# A helical minibinder against ribosomal protein uS9

An aspartate on a loop of uS9, a protein of the small ribosomal subunit, gives this site its most distinctive feature: a negative charge beside a stretch of asparagines, leucines and phenylalanines. The binder facing it has 63 residues and two helices. All structures and binding effects here are computational predictions, with no experimental measurement behind them.

Target sequence: MERIHATGRRKKSIARLFISKGKSEININSKSFEEYFPTAVSQFKLLQPLNLTNNLDQYSININVVGGGVNGQVEAIRLALAKALCVLNEENRKILKPDGLLTRDSRNVERKKYGRKKARKKFQFSKR

Starting binder: SKESKIRLQQFKIDMKIAQLIRFIKKLEYEAEDDEEREKLIKRIEETIEQLERLIKRLEELLQ

Folding the sequences together gives this model.
Amino acid sequence: MERIHATGRRKKSIARLFISKGKSEININSKSFEEYFPTAVSQFKLLQPLNLTNNLDQYSININVVGGGVNGQVEAIRLALAKALCVLNEENRKILKPDGLLTRDSRNVERKKYGRKKARKKFQFSKR
Amino acid sequence: SKESKIRLQQFKIDMKIAQLIRFIKKLEYEAEDDEEREKLIKRIEETIEQLERLIKRLEELLQ
Repeated sequence: MERIHATGRRKKSIARLFISKGKSEININSKSFEEYFPTAVSQFKLLQPLNLTNNLDQYSININVVGGGVNGQVEAIRLALAKALCVLNEENRKILKPDGLLTRDSRNVERKKYGRKKARKKFQFSKR
Repeated sequence: SKESKIRLQQFKIDMKIAQLIRFIKKLEYEAEDDEEREKLIKRIEETIEQLERLIKRLEELLQ
């Protein structure tokens, strides 16, 4: 079975991960998962897509992550993992989407362009 | 370390049990039609199967 590759971005963090069949381990930047993320909060967030899709301990998962802090890295990895699980089985999308696990990083919503509220300021409408 | 691996495996089991409880609650309180109920029952069965495998791996780590 070929490796499945996915990426995820969250804030300044960029994660690339590879899923394949084999020894069921998670390695992050050449370290074991529990060594790289030792806290329960980080572990819960990262494992969430695997738990929801019943894929815990099913795959060999290798992750390269750069940039950002712990929360950003965990969220980038979680997004990449959710994407990869959808590639493995499209039915996983129905499981992962409602929990917001396929949500991309937030973008800067132009609040400064709020002053261009032309449709809102002129809310004269006609139902035809 | 082996201790860290064991702790992580126990955590996975705890997460799976919590998921099973959530699916049972969804089946009781949120399922709206027979199709949704049938899908939840299947998910519960799959969840139990994965839980059994996680427990077996914990037993292997404890050896």

Binder helix 1 initially runs from target Glu34, past Phe44 and Leu47, to Asn51 and Leu52. Helix 2 follows the target loop from Asn54 to Asp57. Each round mutates the reference, meaning the best binder so far, and is compared with it.

## Round 1: Q50E

Binder Gln50, on helix 2, lies against target Asn54, Asn55 and Leu56 and hydrogen bonds to the loop's backbone. With glutamate there, the design comes out ahead in the prediction and becomes the reference.

Glu50 hydrogen bonds to the backbone of target Asn55 and Leu56. Binder Ser4 gains a hydrogen bond to target Glu34, and binder Lys12 gains one to the Leu56 backbone. A carboxylate accepts bonds well from backbone NH groups, which may explain the improvement.

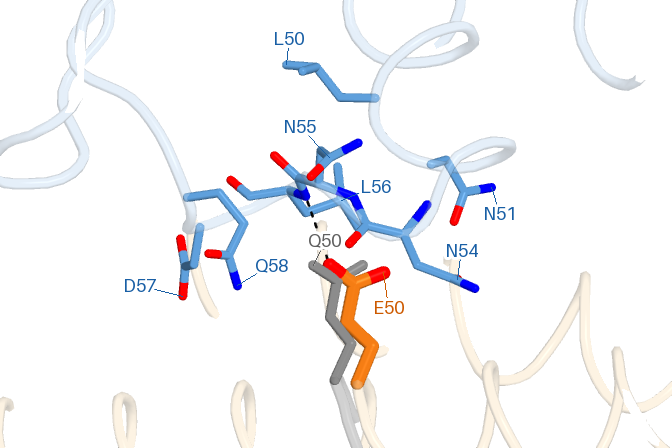
Q50E beside target Asn54, Asn55, Leu56 and Asp57, with the old side chain gray, the new one orange and target residues blue. Dashes in these pictures mark polar contacts in a single prediction; the description keeps to bonds found in a majority of the models.

## Round 2: S4R

Near the start of helix 1, binder Ser4 touches target Glu34 and hydrogen bonds to it. Computed binding goes down sharply with arginine, and the reference stands.

Arg4 leaves Glu34 and forms a salt bridge with target Glu35. In this setting, the new charge pair apparently cannot replace the original contact.

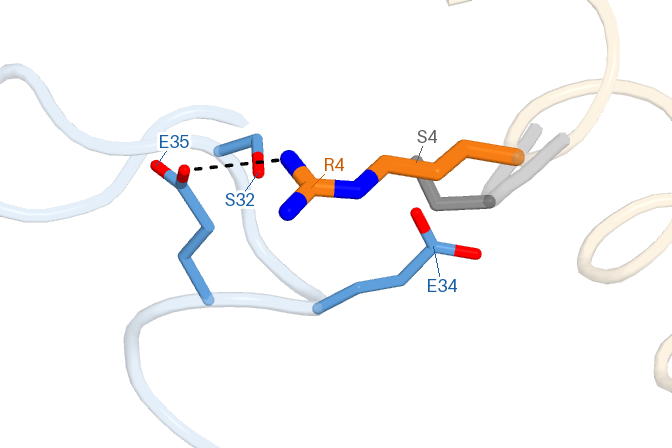
S4R with target Ser32, Glu34 and Glu35.

## Round 3: K5G/Q9W

On helix 1, binder Lys5 sits near the like charge of target Lys23, while binder Gln9 hydrogen bonds to target Asp57. The double mutant falls far behind in the prediction and is dropped.

Gly5 makes no lasting contact. Trp9 rests against target Ser24 and Asp57, binder Lys12 loses its salt bridge to Asp57, and binder Glu50 now lies near that acid. A bulky ring may disturb this polar cluster, or glycine may loosen the helix; the two effects cannot be separated.

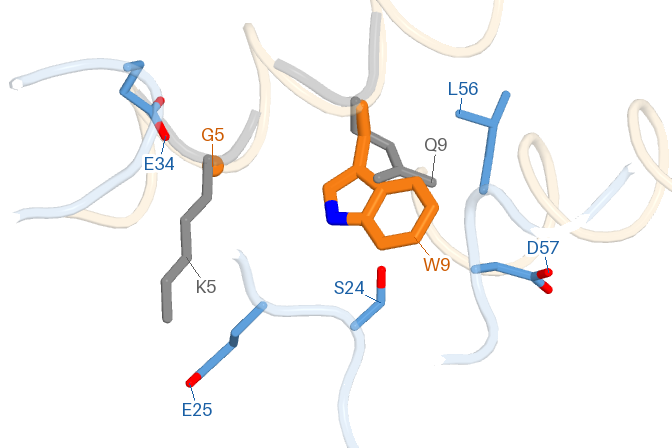
K5G/Q9W with target Ser24, Glu25, Leu56 and Asp57.

## Round 4: F11L/T47G

Binder Phe11, on helix 1, covers target Ala40, Gln43, Phe44 and Leu47. Binder Thr47, on helix 2, only grazes target Asn54. Computed binding goes up, and both mutations enter the reference.

Leu11 touches just Gln43, and Gly47 remains marginal. Binder Leu8 now also reaches target Gln43, and binder Met15 makes a backbone hydrogen bond with target Asn51, although Ser4 loses its hydrogen bond. Smaller side chains may let the helices settle better, but neither mutation can be credited alone.

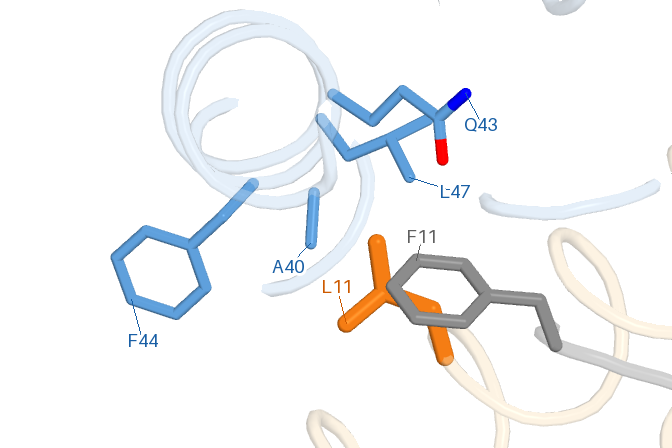
F11L with target Ala40, Gln43, Phe44 and Leu47.

## Round 5: L11D/E50D

Binder Leu11 touches target Gln43, and binder Glu50 bonds to the backbone of target Asn55 and Leu56. With aspartate at both positions, the design comes out far behind in the prediction and is discarded.

The binder can no longer be placed reliably, so its new contacts are unknown. Asp11 would bring a charge close to a largely nonpolar patch, and Asp50 has a shorter reach than glutamate. Either could contribute.

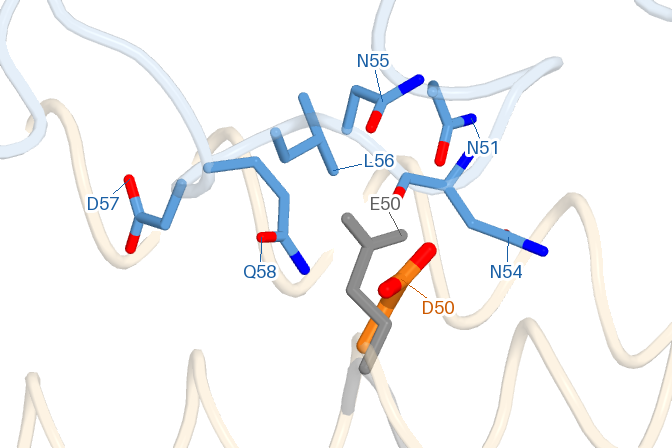
E50D, laid onto the earlier design's pose, with target Asn54, Asn55, Leu56 and Asp57.

## Round 6: Q19N/E46L/G47R

Binder Gln19, on helix 1, brushes target Asn51, Leu52 and Asn54. Glu46 and Gly47, on helix 2, lightly touch the same Asn54. Computed binding goes down, leaving the reference unchanged.

Asn19 stays peripheral, Leu46 makes a backbone hydrogen bond with Asn54, and Arg47 bonds to the Leu52 backbone, a contact that binder Arg43 loses. At target Asp57, binder Arg53 gains a salt bridge while binder Gln9 and Lys12 lose their bonds. The new interactions seem mostly to displace existing ones.

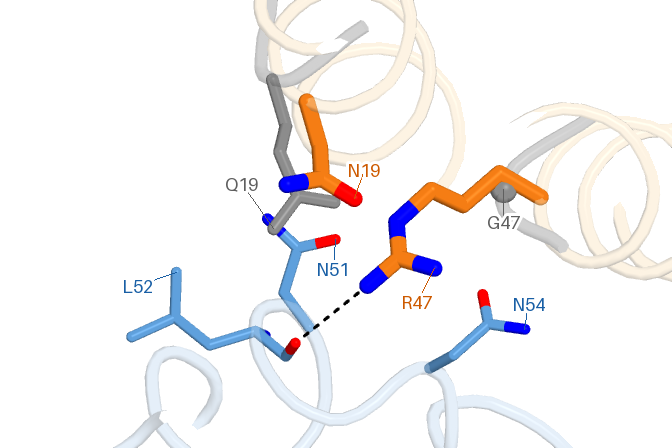
Q19N and G47R with target Asn51, Leu52 and Asn54.

## Round 7: K12F/Y29Q/E32Q

Binder Lys12, on helix 1, lies against target Leu56 and forms a salt bridge with Asp57. Binder Tyr29, later in that helix, and Glu32, in the connecting loop, have no regular target partner. This combination comes out behind in the prediction and is set aside.

Phe12 touches target Ile26, Leu47, Leu56 and Asp57, while both glutamines stay clear of the interface. Binder Ser4 loses target Glu34. Placing a ring against an acid may offset the added hydrophobic contact, though the distant mutations could also matter.

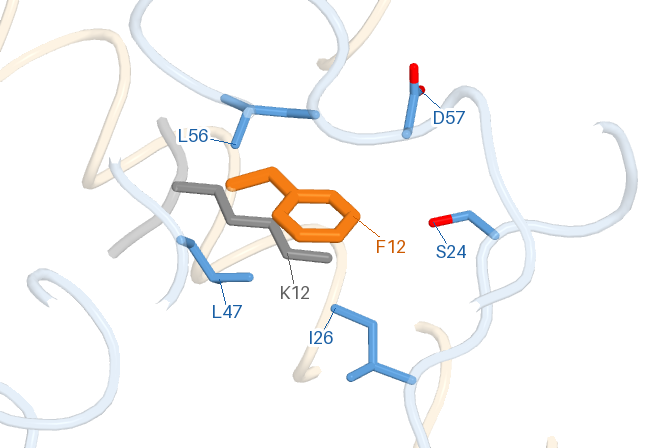
K12F with target Ile26, Leu47, Leu56 and Asp57.

## Round 8: Q19N/K26M/E50V

Binder Gln19 still skims target Asn51, Leu52 and Asn54, Lys26 on helix 1 has no consistent partner, and Glu50 holds the target loop's backbone. The triple mutant comes out ahead in the prediction and takes over as the reference.

The binder shifts position. Asn19 settles against Asn51, Met26 grazes target Ile95, and Val50 touches Asn54 without glutamate's hydrogen bonds. Binder Arg22 gains a salt bridge to target Asp99, and binder Phe23 meets Ile95, while Gln9 and Lys12 give up their bonds to Asp57. Engaging this further target helix plausibly outweighs the losses, but no single mutation is isolated as the cause.

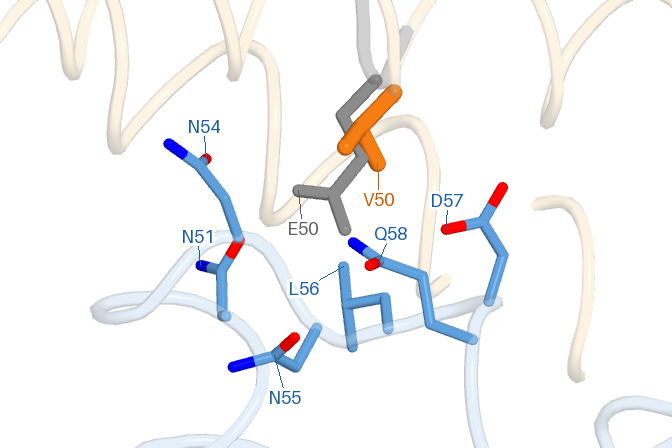
E50V with target Asn54, Asn55, Leu56 and Asp57.

## Round 9: S4R/K16A

Binder Ser4 touches target Glu34. Binder Lys16, midway along helix 1, hydrogen bonds to target Asn51 and Asn54 and leans on Leu56. Computed binding is essentially level, so the reference stays.

Arg4 keeps the Glu34 contact, while Ala16 hardly reaches the target. Binder Asn19 gains a hydrogen bond to the Asn51 backbone, and binder Glu46 meets Asn54, perhaps covering for the missing lysine.

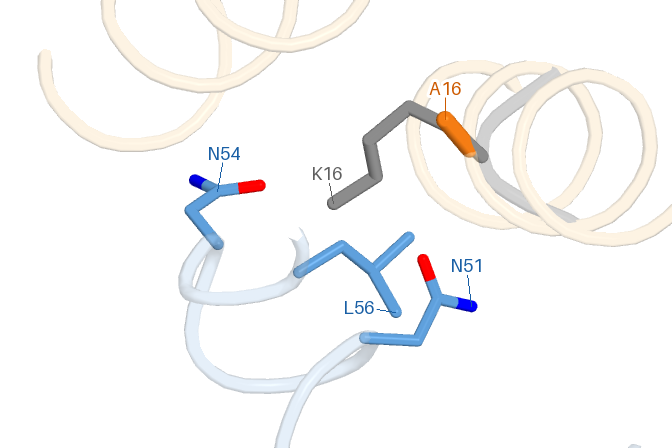
K16A with target Asn51, Asn54 and Leu56.

## Round 10: I21R/I48K

Neither binder Ile21, on helix 1, nor Ile48, on helix 2, keeps contact with the target. The prediction is about even with the reference, which is retained.

Both new basic side chains also stay off the interface, which probably explains the tolerance.

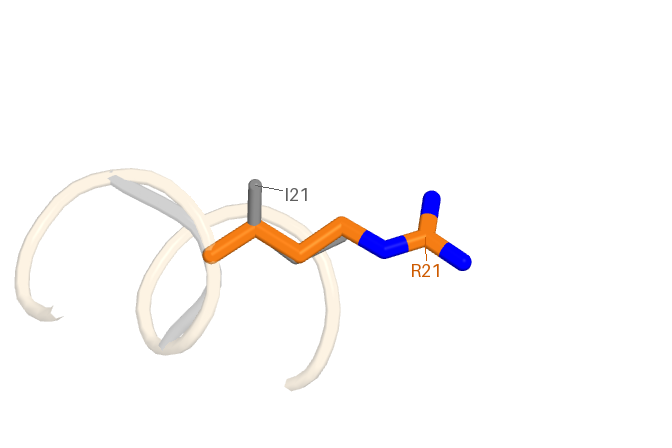
I21R, with no target residue near enough to draw.

## Round 11: S4R

Binder Ser4 rests against target Glu34, without the hydrogen bond it had in round 2. Arginine alone leaves computed binding about unchanged and is not adopted.

Arg4 stays on Glu34, and the salt bridge to target Asp57 passes from binder Arg53 to Lys12. The contrast with round 2 suggests that arginine is tolerated when the pose lets it keep Glu34.

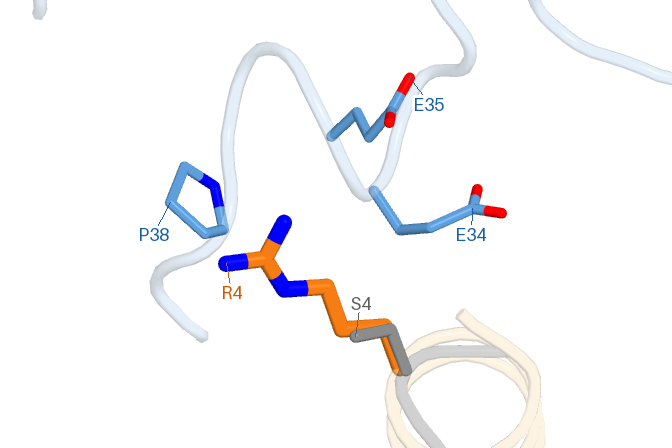
S4R with target Glu34, Glu35 and Pro38.

## Round 12: K16A

This mutation alone removes the binder lysine that contacts target Asn51, Asn54 and Leu56. The design roughly ties in the prediction, and the reference keeps Lys16.

As in round 9, binder Asn19 picks up the Asn51 backbone and touches target Leu52, while binder Glu46 reaches Asn54. The lysine's hydrogen bonds appear replaceable.

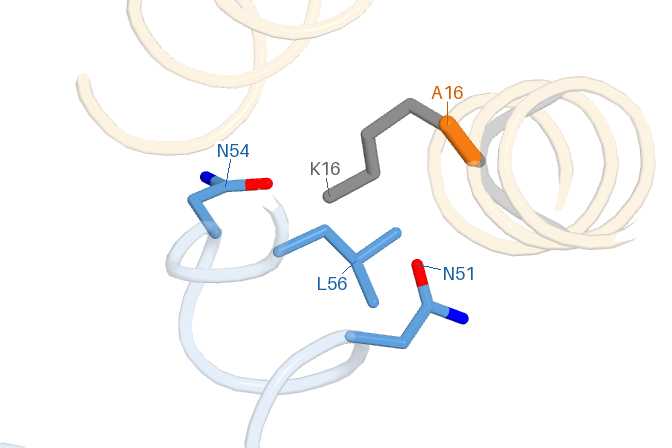
K16A with target Asn51, Asn54 and Leu56.

## Round 13: S4R/K25R

Binder Ser4 contacts target Glu34, whereas Lys25, on helix 1, has no stable partner. Computed binding holds steady, and neither mutation is kept.

Arg4 again touches Glu34. Arg25 preserves the positive charge and remains out of contact, consistent with a neutral result.

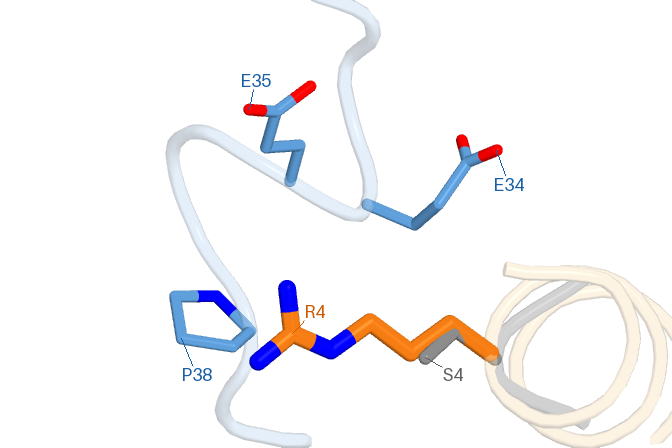
S4R with target Glu34, Glu35 and Pro38.

## Round 14: L54M

Binder Leu54, on helix 2, makes only glancing contact with target Leu56 and Asp57. Methionine sends computed binding far down, so leucine stays.

Met54 presses against both residues, and binder Gln9 and Lys12 regain their bonds to Asp57. However, binder Phe23 loses target Ile95, and binder Lys39 loses a salt bridge to target Glu91. The longer side chain may draw the binder toward the loop at the expense of that helix.

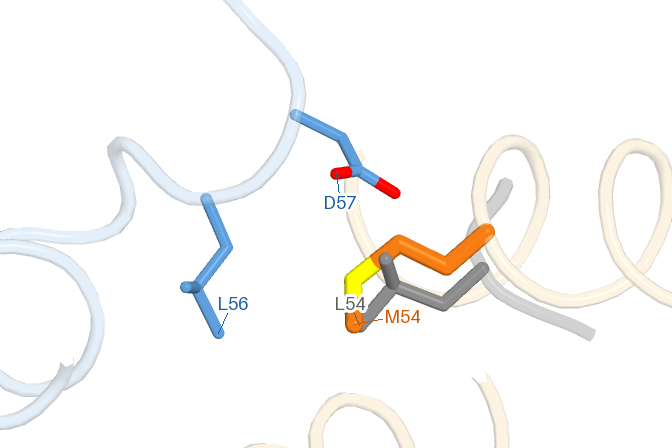
L54M with target Leu56 and Asp57.

## Round 15: D33G/R37K

Binder Asp33, in the connecting loop, and Arg37, early in helix 2, make no persistent target contact. The variant is neither clearly ahead nor behind in the prediction, and the reference remains.

Gly33 and Lys37 likewise engage nothing, so little change would be expected.

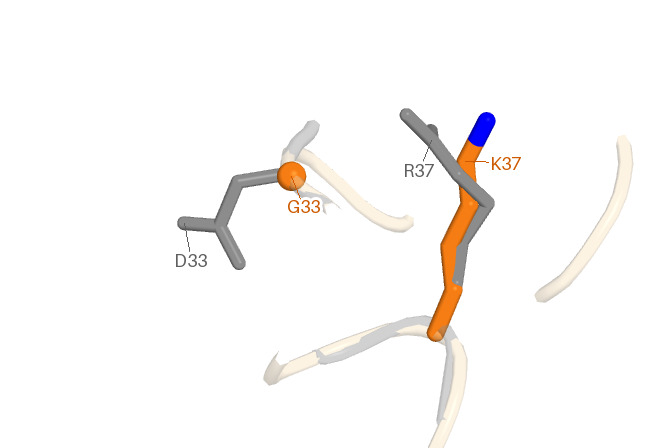
D33G/R37K, with no target residue close enough to show.

## Round 16: M15V

Binder Met15, in the middle of helix 1, nestles against target Phe44, Leu47 and Asn51. With valine, the design lands far behind in the prediction and is not kept.

Val15 retains those partners and adds target Leu56, but the binder moves. Binder Phe23 loses target Ile95 and binder Leu8 loses target Gln43, despite new polar bonds near the binder's N-terminus. A short, branched side chain probably cannot reach this patch without repositioning the helix.

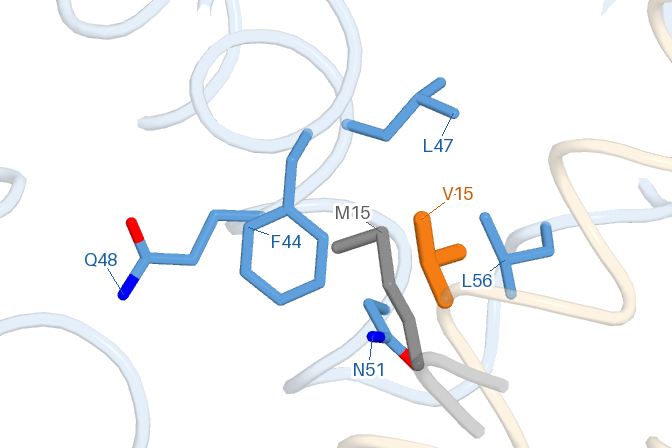
M15V with target Phe44, Leu47, Asn51 and Leu56.

## Round 17: R43L

Binder Arg43, on helix 2, hydrogen bonds to the backbone of target Glu91, touches Ile95 and makes a backbone hydrogen bond with Asn54. Computed binding barely moves with leucine, and the reference is unchanged.

Leu43 keeps the Asn54 and Ile95 contacts, and binder Met26 reaches target Tyr114. The arginine's charged tip appears dispensable.

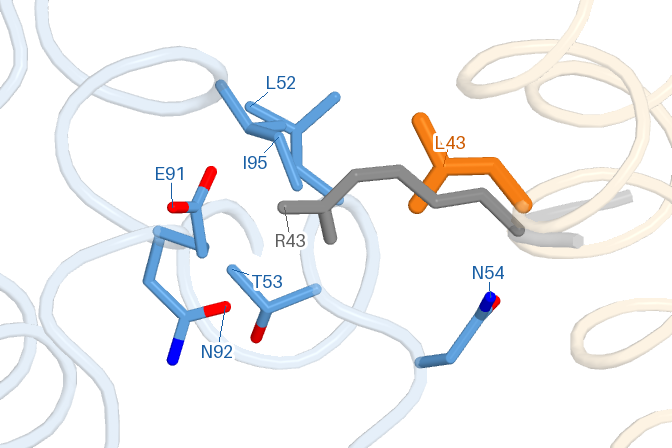
R43L with target Asn54, Glu91 and Ile95.

## The overall best design

The round 8 design, carrying F11L/Q19N/K26M/T47G/Q50V relative to the start, is the best overall. It comes out far ahead of the starting binder in the prediction, with a confidently modelled interface.

Final binder: SKESKIRLQQLKIDMKIANLIRFIKMLEYEAEDDEEREKLIKRIEEGIEVLERLIKRLEELLQ

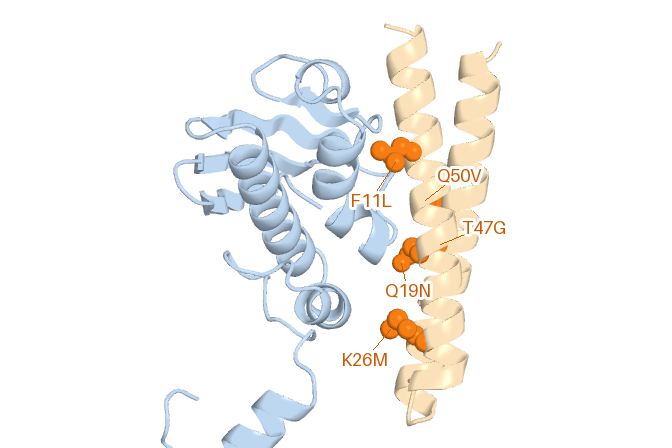
The final complex, with the target pale blue, the binder pale orange and side chains that differ from the start as orange spheres.

## What this target wants from a binder

The predictions favor a long, flexible hydrophobic side chain at binder position 15, reaching target Phe44, Leu47 and Asn51, with leucines at 8 and 11 against target Gln43. They also favor contact with the target's Glu91 to Asp99 stretch: binder Phe23 on Leu52 and Ile95, Arg22 paired with Asp99, and Lys39 with Glu91. Both large setbacks after round 8 lose the Phe23 contact with Ile95.

Along the target loop, the favored binder has Val50 against Asn54, Lys12 against Leu56, and Arg53 paired with Asp57. Restoring other bonds to Asp57 brings no predicted gain. Binder positions 16 and 43 tolerate alanine and leucine respectively, and position 4 accepts serine or arginine while it stays on target Glu34.

The predictions argue against valine at binder position 15 and methionine at 54. Aromatic rings at 9 or 12 and aspartates at 11 and 50 are also suspect, though each appears only alongside other mutations. Throughout, extra contact at one position is a poor guide to computed binding; preserving the pose across the whole site seems to matter more.